# Editing a minibinder against a Staphylococcus N-acetyltransferase

The target is an N-acetyltransferase from Staphylococcus.

Target sequence: MKFSIRKVQTSDVALLRKVSIETFKEAYASDYDKALFDQYFEEAMSLDTLSNELHNSQSHFYFALCDDEIAGYFKLNIGSAQTEPFNSDYAELQRIYLYNAYQGLKLGQFVFDYVTQLAKNLNKRYLWLGVWSENDTAIAFYQKQGLKKIGEHVFKMGDHVDIDWTMELEL

Starting binder: VEFEDFSPEFQELILKKWEEQKELYSKKEKQEFFKVLAKKLKEYNKEEAELFKEYLIERGYIKE

Backbone model:
């Protein structure tokens, strides 16, 4: 198997949207509310929204490829494109998704190594990301890469509490 | 607004839909999803959905 990374071009916007939605649906399993998520995709992942992000020089999308087929994608943000007010020493890994068929093939490690080198090439000292605190598999992977928890966000709805971790890697 | 201000039926509806999206997005994307959720809930009960929007704004989960 041959792994490679390709930068998403502005002409790829429809393909990027397709890959983004497909990988999201695989990660979310069988019981999601289709009508609610379809409305979310139309509002938050519209062709116009993704096109604007692709034209933003601080917002970087990449496809991950396995044997020249799209296996997933990731989004790296710097500067004001970051989703939280981190300073110019930081890059944000906002999205990293692989189709289920390509998980367990060490593609995740290949992609993550590429992300860290990309952030270094952009002269960043730190990489940060958010992850759901109960996503044990993802957290274990990030800790193996050297990321450490630096904060959290709490979302409370009645007695139900969701906690997202903010994790950081010094590059 | 407190969560207990909603009818029991609406509380169950909120929690069901809240569970479905919690693990997949950054804080910003999760907040955008909450805006869409608040709009969608109007289809079930317009008055309680407006109260839910206030609940989210009060907690900083969405912006007005």
């Amino acid at each position: 198997m041959k792994f490679s990374i390709r930068k998403v071009q502005t002409s790829d916007v429809a393909l990027l949207r397709k890959v983004s939605i497909e990988t999201f649906k695989e990660a979310y399993a069988s019981d999601y509310d289709k009508a609610l998520f379809d409305q979310y995709f139309e509002e938050a992942m519209s062709l116009d929204t993704l096109s604007n992000e692709l034209h933003n020089s601080q917002s970087h999308f990449y496809f991950a490829l396995c044997d020249d087929e799209i296996a997933g994608y990731f989004k790296l943000n710097i500067g004001s494109a970051q989703t939280e007010p981190f300073n110019s020493d930081y890059a944000e890994l906002q999205r990293i998704y692989l189709y289920n068929a390509y998980q367990g093939l060490k593609l995740g490690q290949f992609v993550f190594d590429y992300v860290t080198q990309l952030a270094k090439n952009l002269n960043k000292r730190y990489l940060w990301l958010g992850v759901w605190s109960e996503n044990d598999t993802a957290i274990a992977f990030y800790q193996k890469q050297g990321l450490k928890k630096i904060g959290e966000h709490v979302f409370k709805m009645g007695d139900h509490v969701d906690i997202d971790w903010t994790m950081e890697l010094e590059l | 607004v407190e969560f207990e201000d909603f009818s029991p039926e609406f509380q169950e509806l909120i929690l069901k839909k809240w569970e479905e999206q919690k693990e997949l997005y950054s804080k910003k994307e999760k907040q955008e999803f909450f805006k869409v959720l608040a709009k969608k809930l109007k289809e079930y009960n317009k008055e309680e959905a407006e109260l839910f929007k206030e609940y989210l704004i009060e907690r900083g989960y969405i912006k007005e």

All structures and binding effects described here are predicted by computation, not measured.

## Around target D33 and L36

The first mutant carries K40->Y, in the binder's second helix, where the lysine rests against target A35 and L36. It ranks higher than the starting design. The tyrosine keeps both neighbors and adds a hydrogen bond to target D33, and its ring probably covers this nonpolar patch better than a flexible lysine. This mutant becomes the parent, the best design so far, on which further edits are made.

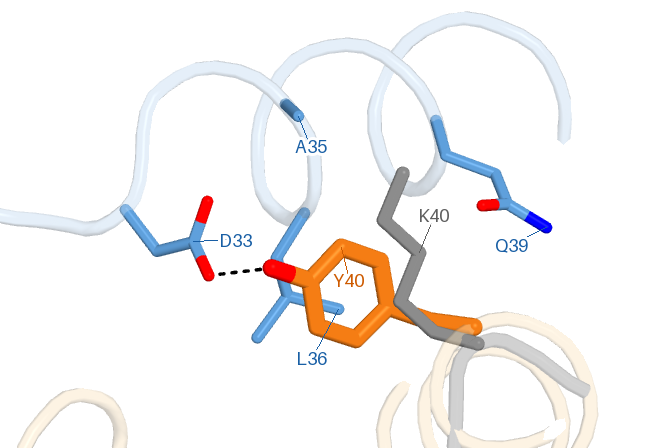
K40->Y beside target D33, A35 and L36, with the old side chain gray, the new one orange and target residues blue. The close-ups each come from a single predicted structure, whose polar contacts are dashed; the text follows the consensus of the predictions, so the two can differ.

E20->F changes a first-helix glutamate that hydrogen-bonds to the backbone of target D33. The modelled interaction gets stronger. The phenylalanine settles among target Y28, D31, D33, L36 and F37, and its backbone hydrogen-bonds to Y28. Added nonpolar contact and the removal of a negative charge near aspartates may both help. The edit joins the parent.

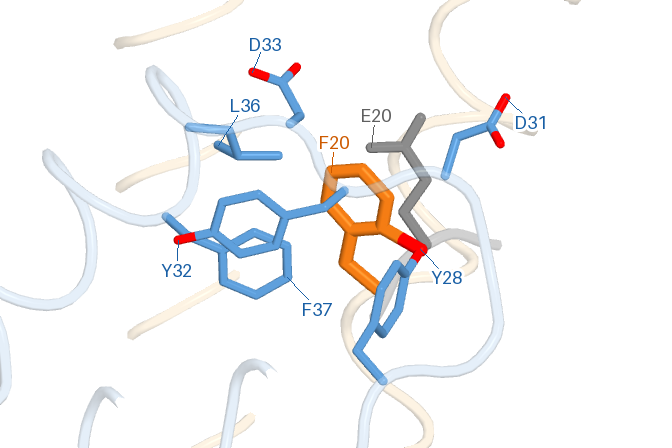
E20->F among target Y28, D31, D33, L36 and F37.

## The M157 patch

Binder F3, in a loop, lies against target M157 and G158. With F3->Y, the mutant ranks far lower than the parent. No reliable bound arrangement is predicted, so contacts cannot explain the cost of the added hydroxyl. The parent keeps F3.

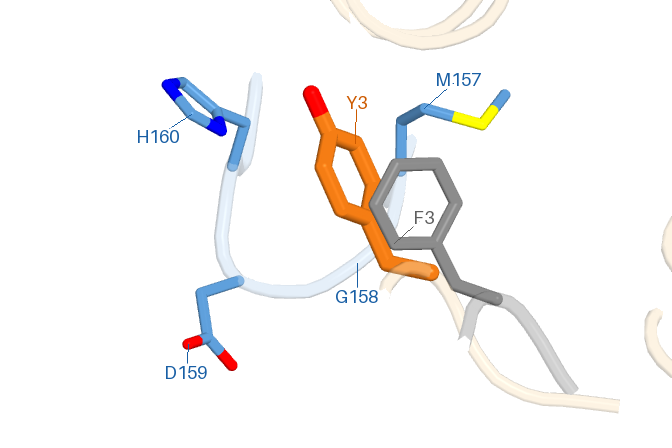
F3->Y, overlaid on the parent's pose, near target M157 and G158.

W18->V shrinks a first-helix residue that also touches target M157. The ranking is about the same, and the edit is not kept. Valine still reaches M157, which suggests that the full tryptophan ring is dispensable.

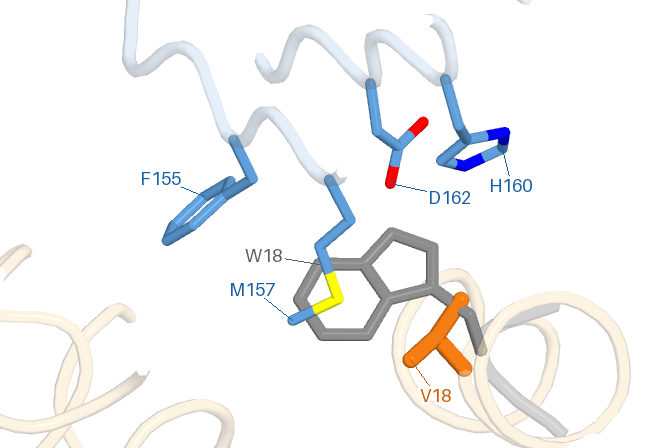
W18->V with target F155, M157, H160 and D162.

## From target Y28 to L36

E19->K reverses the charge of a first-helix residue that only grazes target Y28. The modelled interaction is essentially unchanged. The lysine finds no lasting partner, so charge seems to matter little here, and E19 stays.

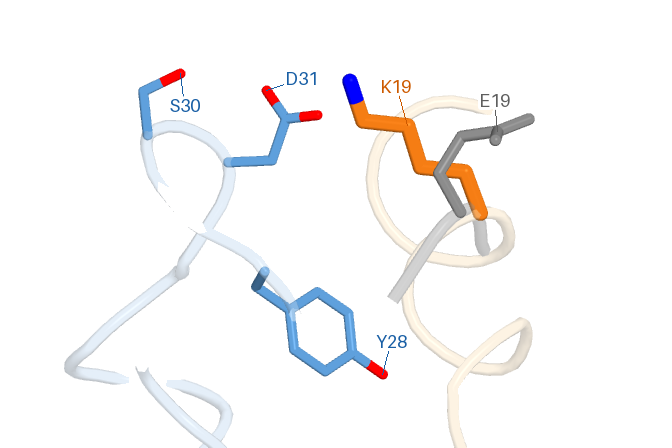
E19->K near target Y28, S30 and D31.

Y40->K restores the binder's original lysine in place of the tyrosine that contacts target D33, A35 and L36. This mutant underperforms the parent in silico and is dropped. Lysine still touches A35 and L36 but offers neither a ring nor the hydrogen bond to D33. The preference for tyrosine thus holds with binder F20 present.

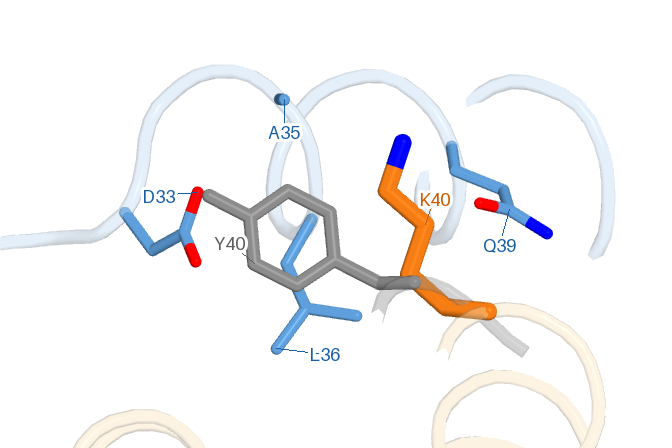
Y40->K beside target D33, A35 and L36.

## Between the R95 strand and the target helices

Binder E29, in the second helix, forms a salt bridge with target R95 and a hydrogen bond with Q94. E29->W makes the modelled interaction much weaker. The tryptophan contacts target F24, Y40, M45 and R95 and hydrogen-bonds to Y97, but the binder shifts, and its F20 loses target Y28 and L36. The new contacts probably cannot repay the lost charge pair and the displacement, and the edit is discarded.

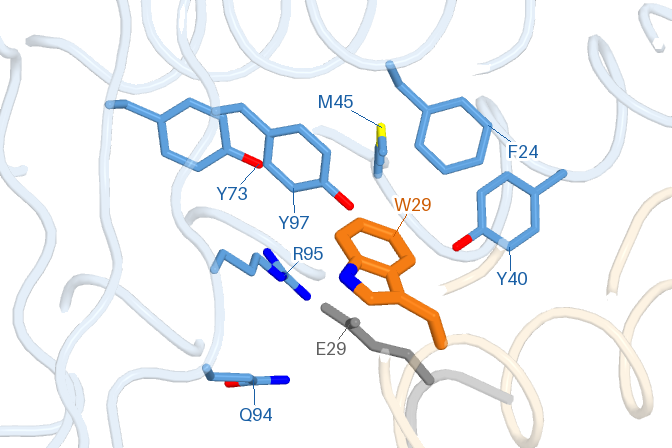
E29->W among target F24, Y40, M45, Q94, R95 and Y97.

L24->I alters a binder loop residue lying against target F24 and Y40. The mutant ranks about level with the parent, which keeps its leucine. Isoleucine retains only target F24, so the other contact appears to contribute little.

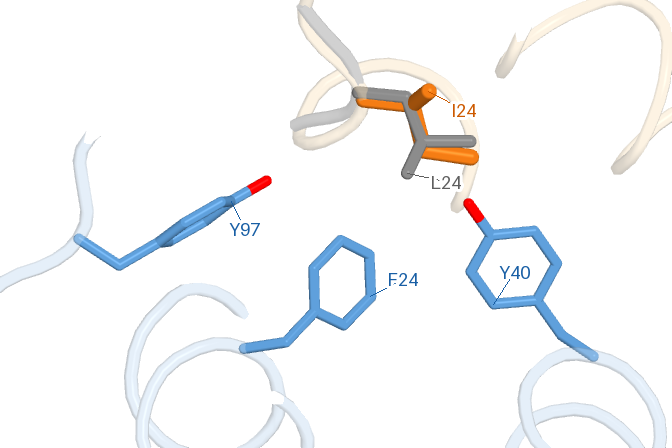
L24->I with target F24, Y40 and Y97.

In the second helix, L37->E replaces a leucine that meets target L36. It underperforms by a wide margin in silico and is set aside. The glutamate hardly reaches L36, and a charge is likely costly in this nonpolar spot, even though binder W18 gains contacts elsewhere.

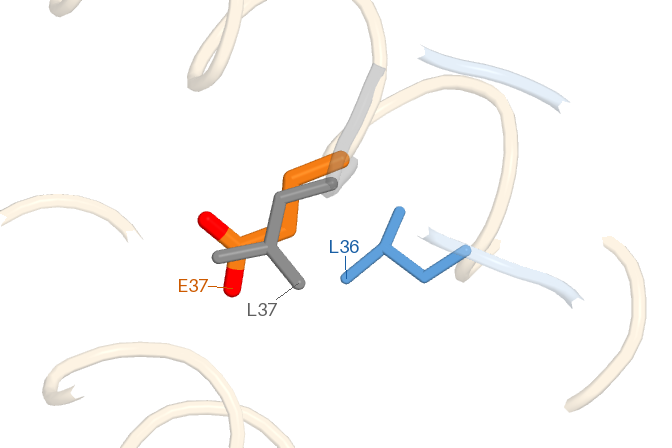
L37->E next to target L36.

Binder Y25, in the loop, runs along target Q94, R95, I96 and Y97 and hydrogen-bonds to the I96 backbone. The Y25->F mutant ranks lower. Phenylalanine touches only Y97, suggesting that the hydroxyl anchors the ring along the strand. The tyrosine stays.

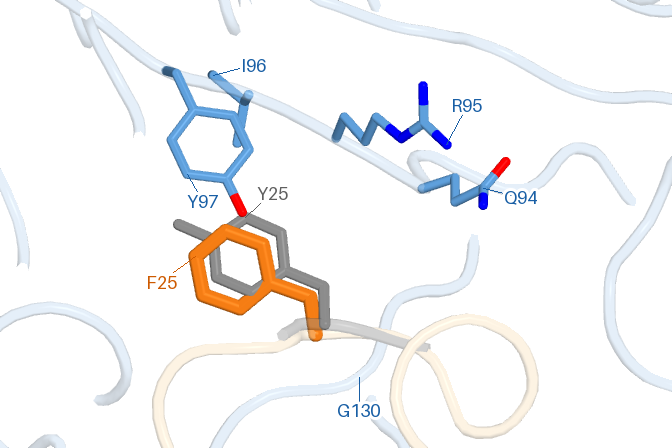
Y25->F along target Q94, R95, I96 and Y97.

## The L36 and F37 surface

F20->N puts a small polar side chain where the binder's ring contacts target Y28, D31, D33, L36 and F37. The modelled interaction gets weaker, so F20 remains. Of those neighbors, asparagine keeps only F37. Together with the earlier glutamate, this points to a preference for a large nonpolar group.

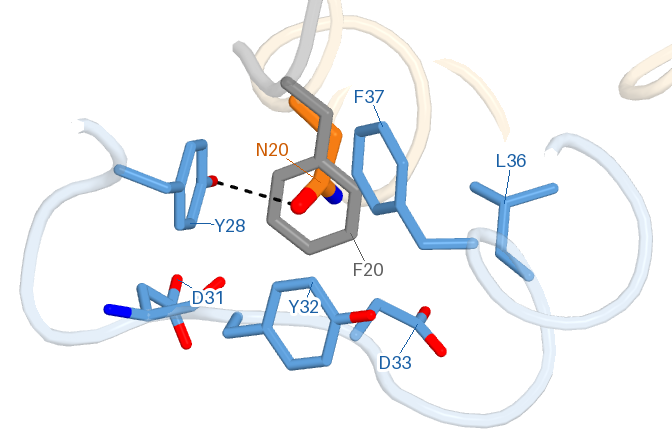
F20->N among target Y28, D31, D33, L36 and F37.

Y40->F removes the hydroxyl from the binder tyrosine that hydrogen-bonds to target D33 and covers A35 and L36. In silico, mutant and parent perform about equally, and the parent is retained. Phenylalanine loses the hydrogen bond but contacts target A35, L36 and Q39. Since lysine does worse than either, the ring is the likely source of the benefit.

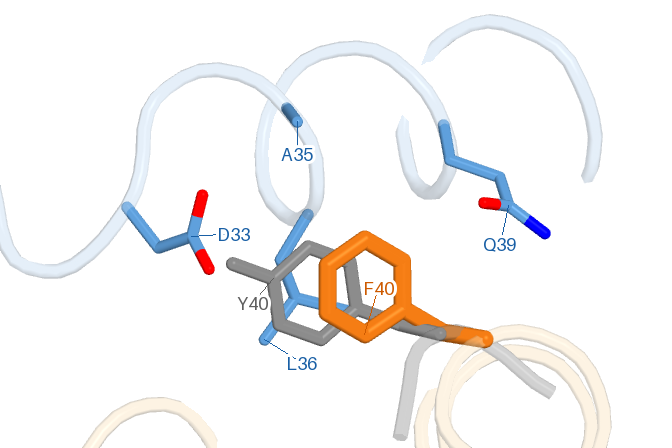
Y40->F beside target D33, A35, L36 and Q39.

From the second helix, binder F33 leans on target L36 and Y40. F33->T ranks far lower and is rejected. Threonine reaches target Y40 but not L36, probably leaving a gap in the nonpolar interface.

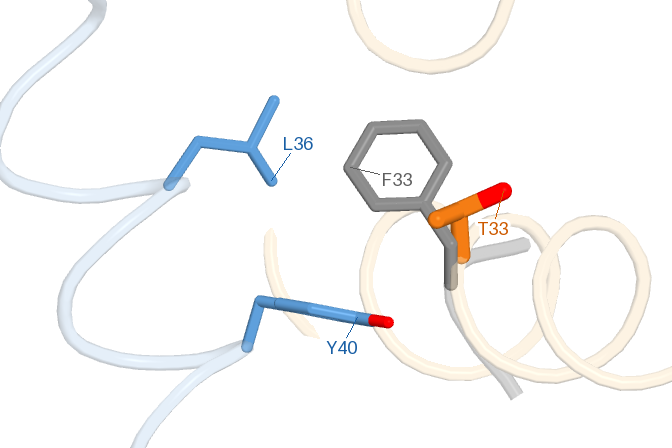
F33->T with target L36 and Y40.

## The target's acidic residues and their neighbors

K30->R exchanges a second-helix lysine that touches target F155 and forms a salt bridge with D164. The mutant underperforms in silico, and K30 stays. Arginine preserves both interactions, so the local contacts do not explain the result. Elsewhere, binder S26 loses its contact with target T83.

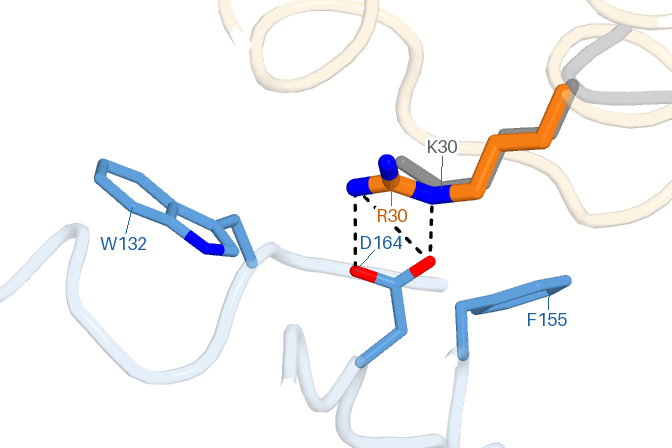
K30->R near target W132, F155 and D164.

Binder K17, in the first helix, pairs with the charge of target D33 and lies against L36. With K17->W, the modelled interaction becomes much weaker. Tryptophan touches both residues but cannot form the salt bridge, and binder F20 and E23 lose contacts too. Lost charge and added bulk may share the blame, and the edit is dropped.

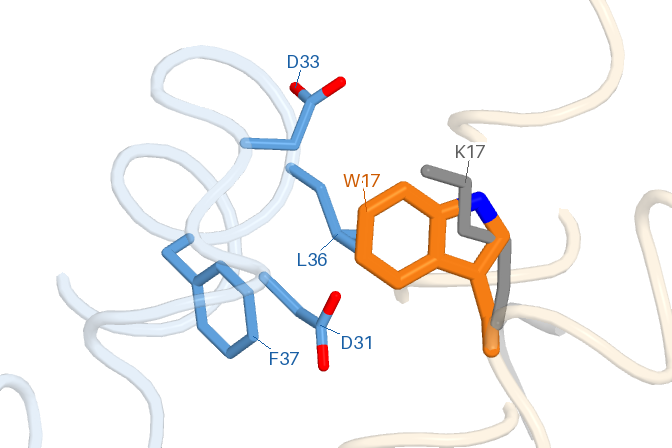
K17->W beside target D31, D33, L36 and F37.

V36->M lengthens a second-helix side chain nestled against target Q39, Y40 and E43. It ranks lower and is not carried forward. Methionine keeps these neighbors and adds target L36, while binder L37 loses its own contact with that leucine. The longer chain may simply displace a useful neighbor.

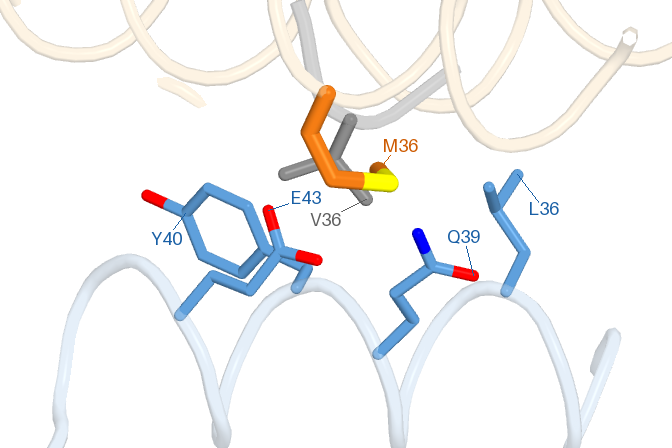
V36->M with target L36, Q39, Y40 and E43.

K22->R changes a first-helix lysine that rests on target W132. This mutant outperforms the parent in silico, and the edit is kept. Arginine stays against W132 while adding a hydrogen bond to target H160 and a salt bridge with D162. Its broad guanidinium group probably links partners that lysine does not engage. Binder E19 also gains a hydrogen bond to target S30.

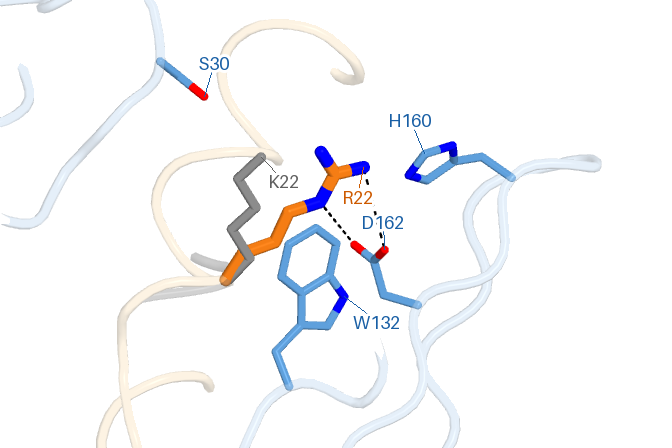
K22->R among target S30, W132, H160 and D162.

## The whole interface

The best design overall combines K40->Y, E20->F and K22->R. It ranks far higher than the start, and its interface is predicted with confidence.

Final binder: VEFEDFSPEFQELILKKWEFQRELYSKKEKQEFFKVLAKYLKEYNKEEAELFKEYLIERGYIKE

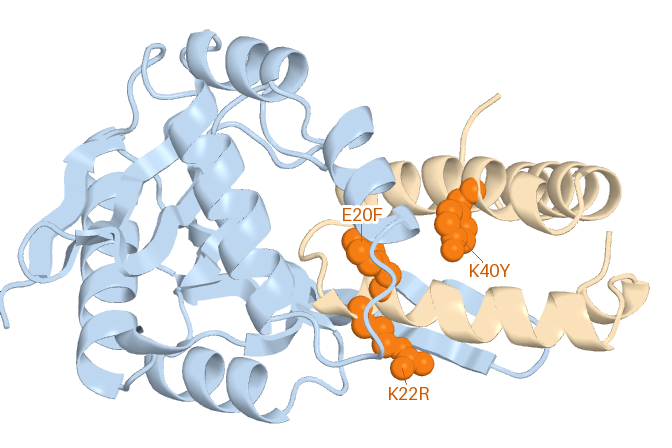
The final complex, with the target pale blue, the binder pale orange and the side chains from E20->F, K22->R and K40->Y as orange spheres.

The predictions favor a binder that covers the target's nonpolar surface around L36, F37 and Y40. On the binder, that means aromatic rings at 20, 33 and 40, leucine at 37, and valine rather than methionine at 36. Phenylalanine is preferred at binder position 3, beside target M157.

They also favor specific polar partners: binder K17 for target D33, binder E29 for target R95, binder R22 for target H160 and D162, and binder Y25 for the backbone of target I96. At binder position 30, facing target D164, lysine is preferred to arginine. Binder positions 18, 19 and 24 tolerate the edits tried.

The models argue against trading salt bridges for bulky rings, putting an acid at binder position 37, or replacing the rings at 20 and 33 with small polar groups. Even conservative edits depend on their surroundings: lysine to arginine raises the predicted ranking at binder position 22 and lowers it at 30.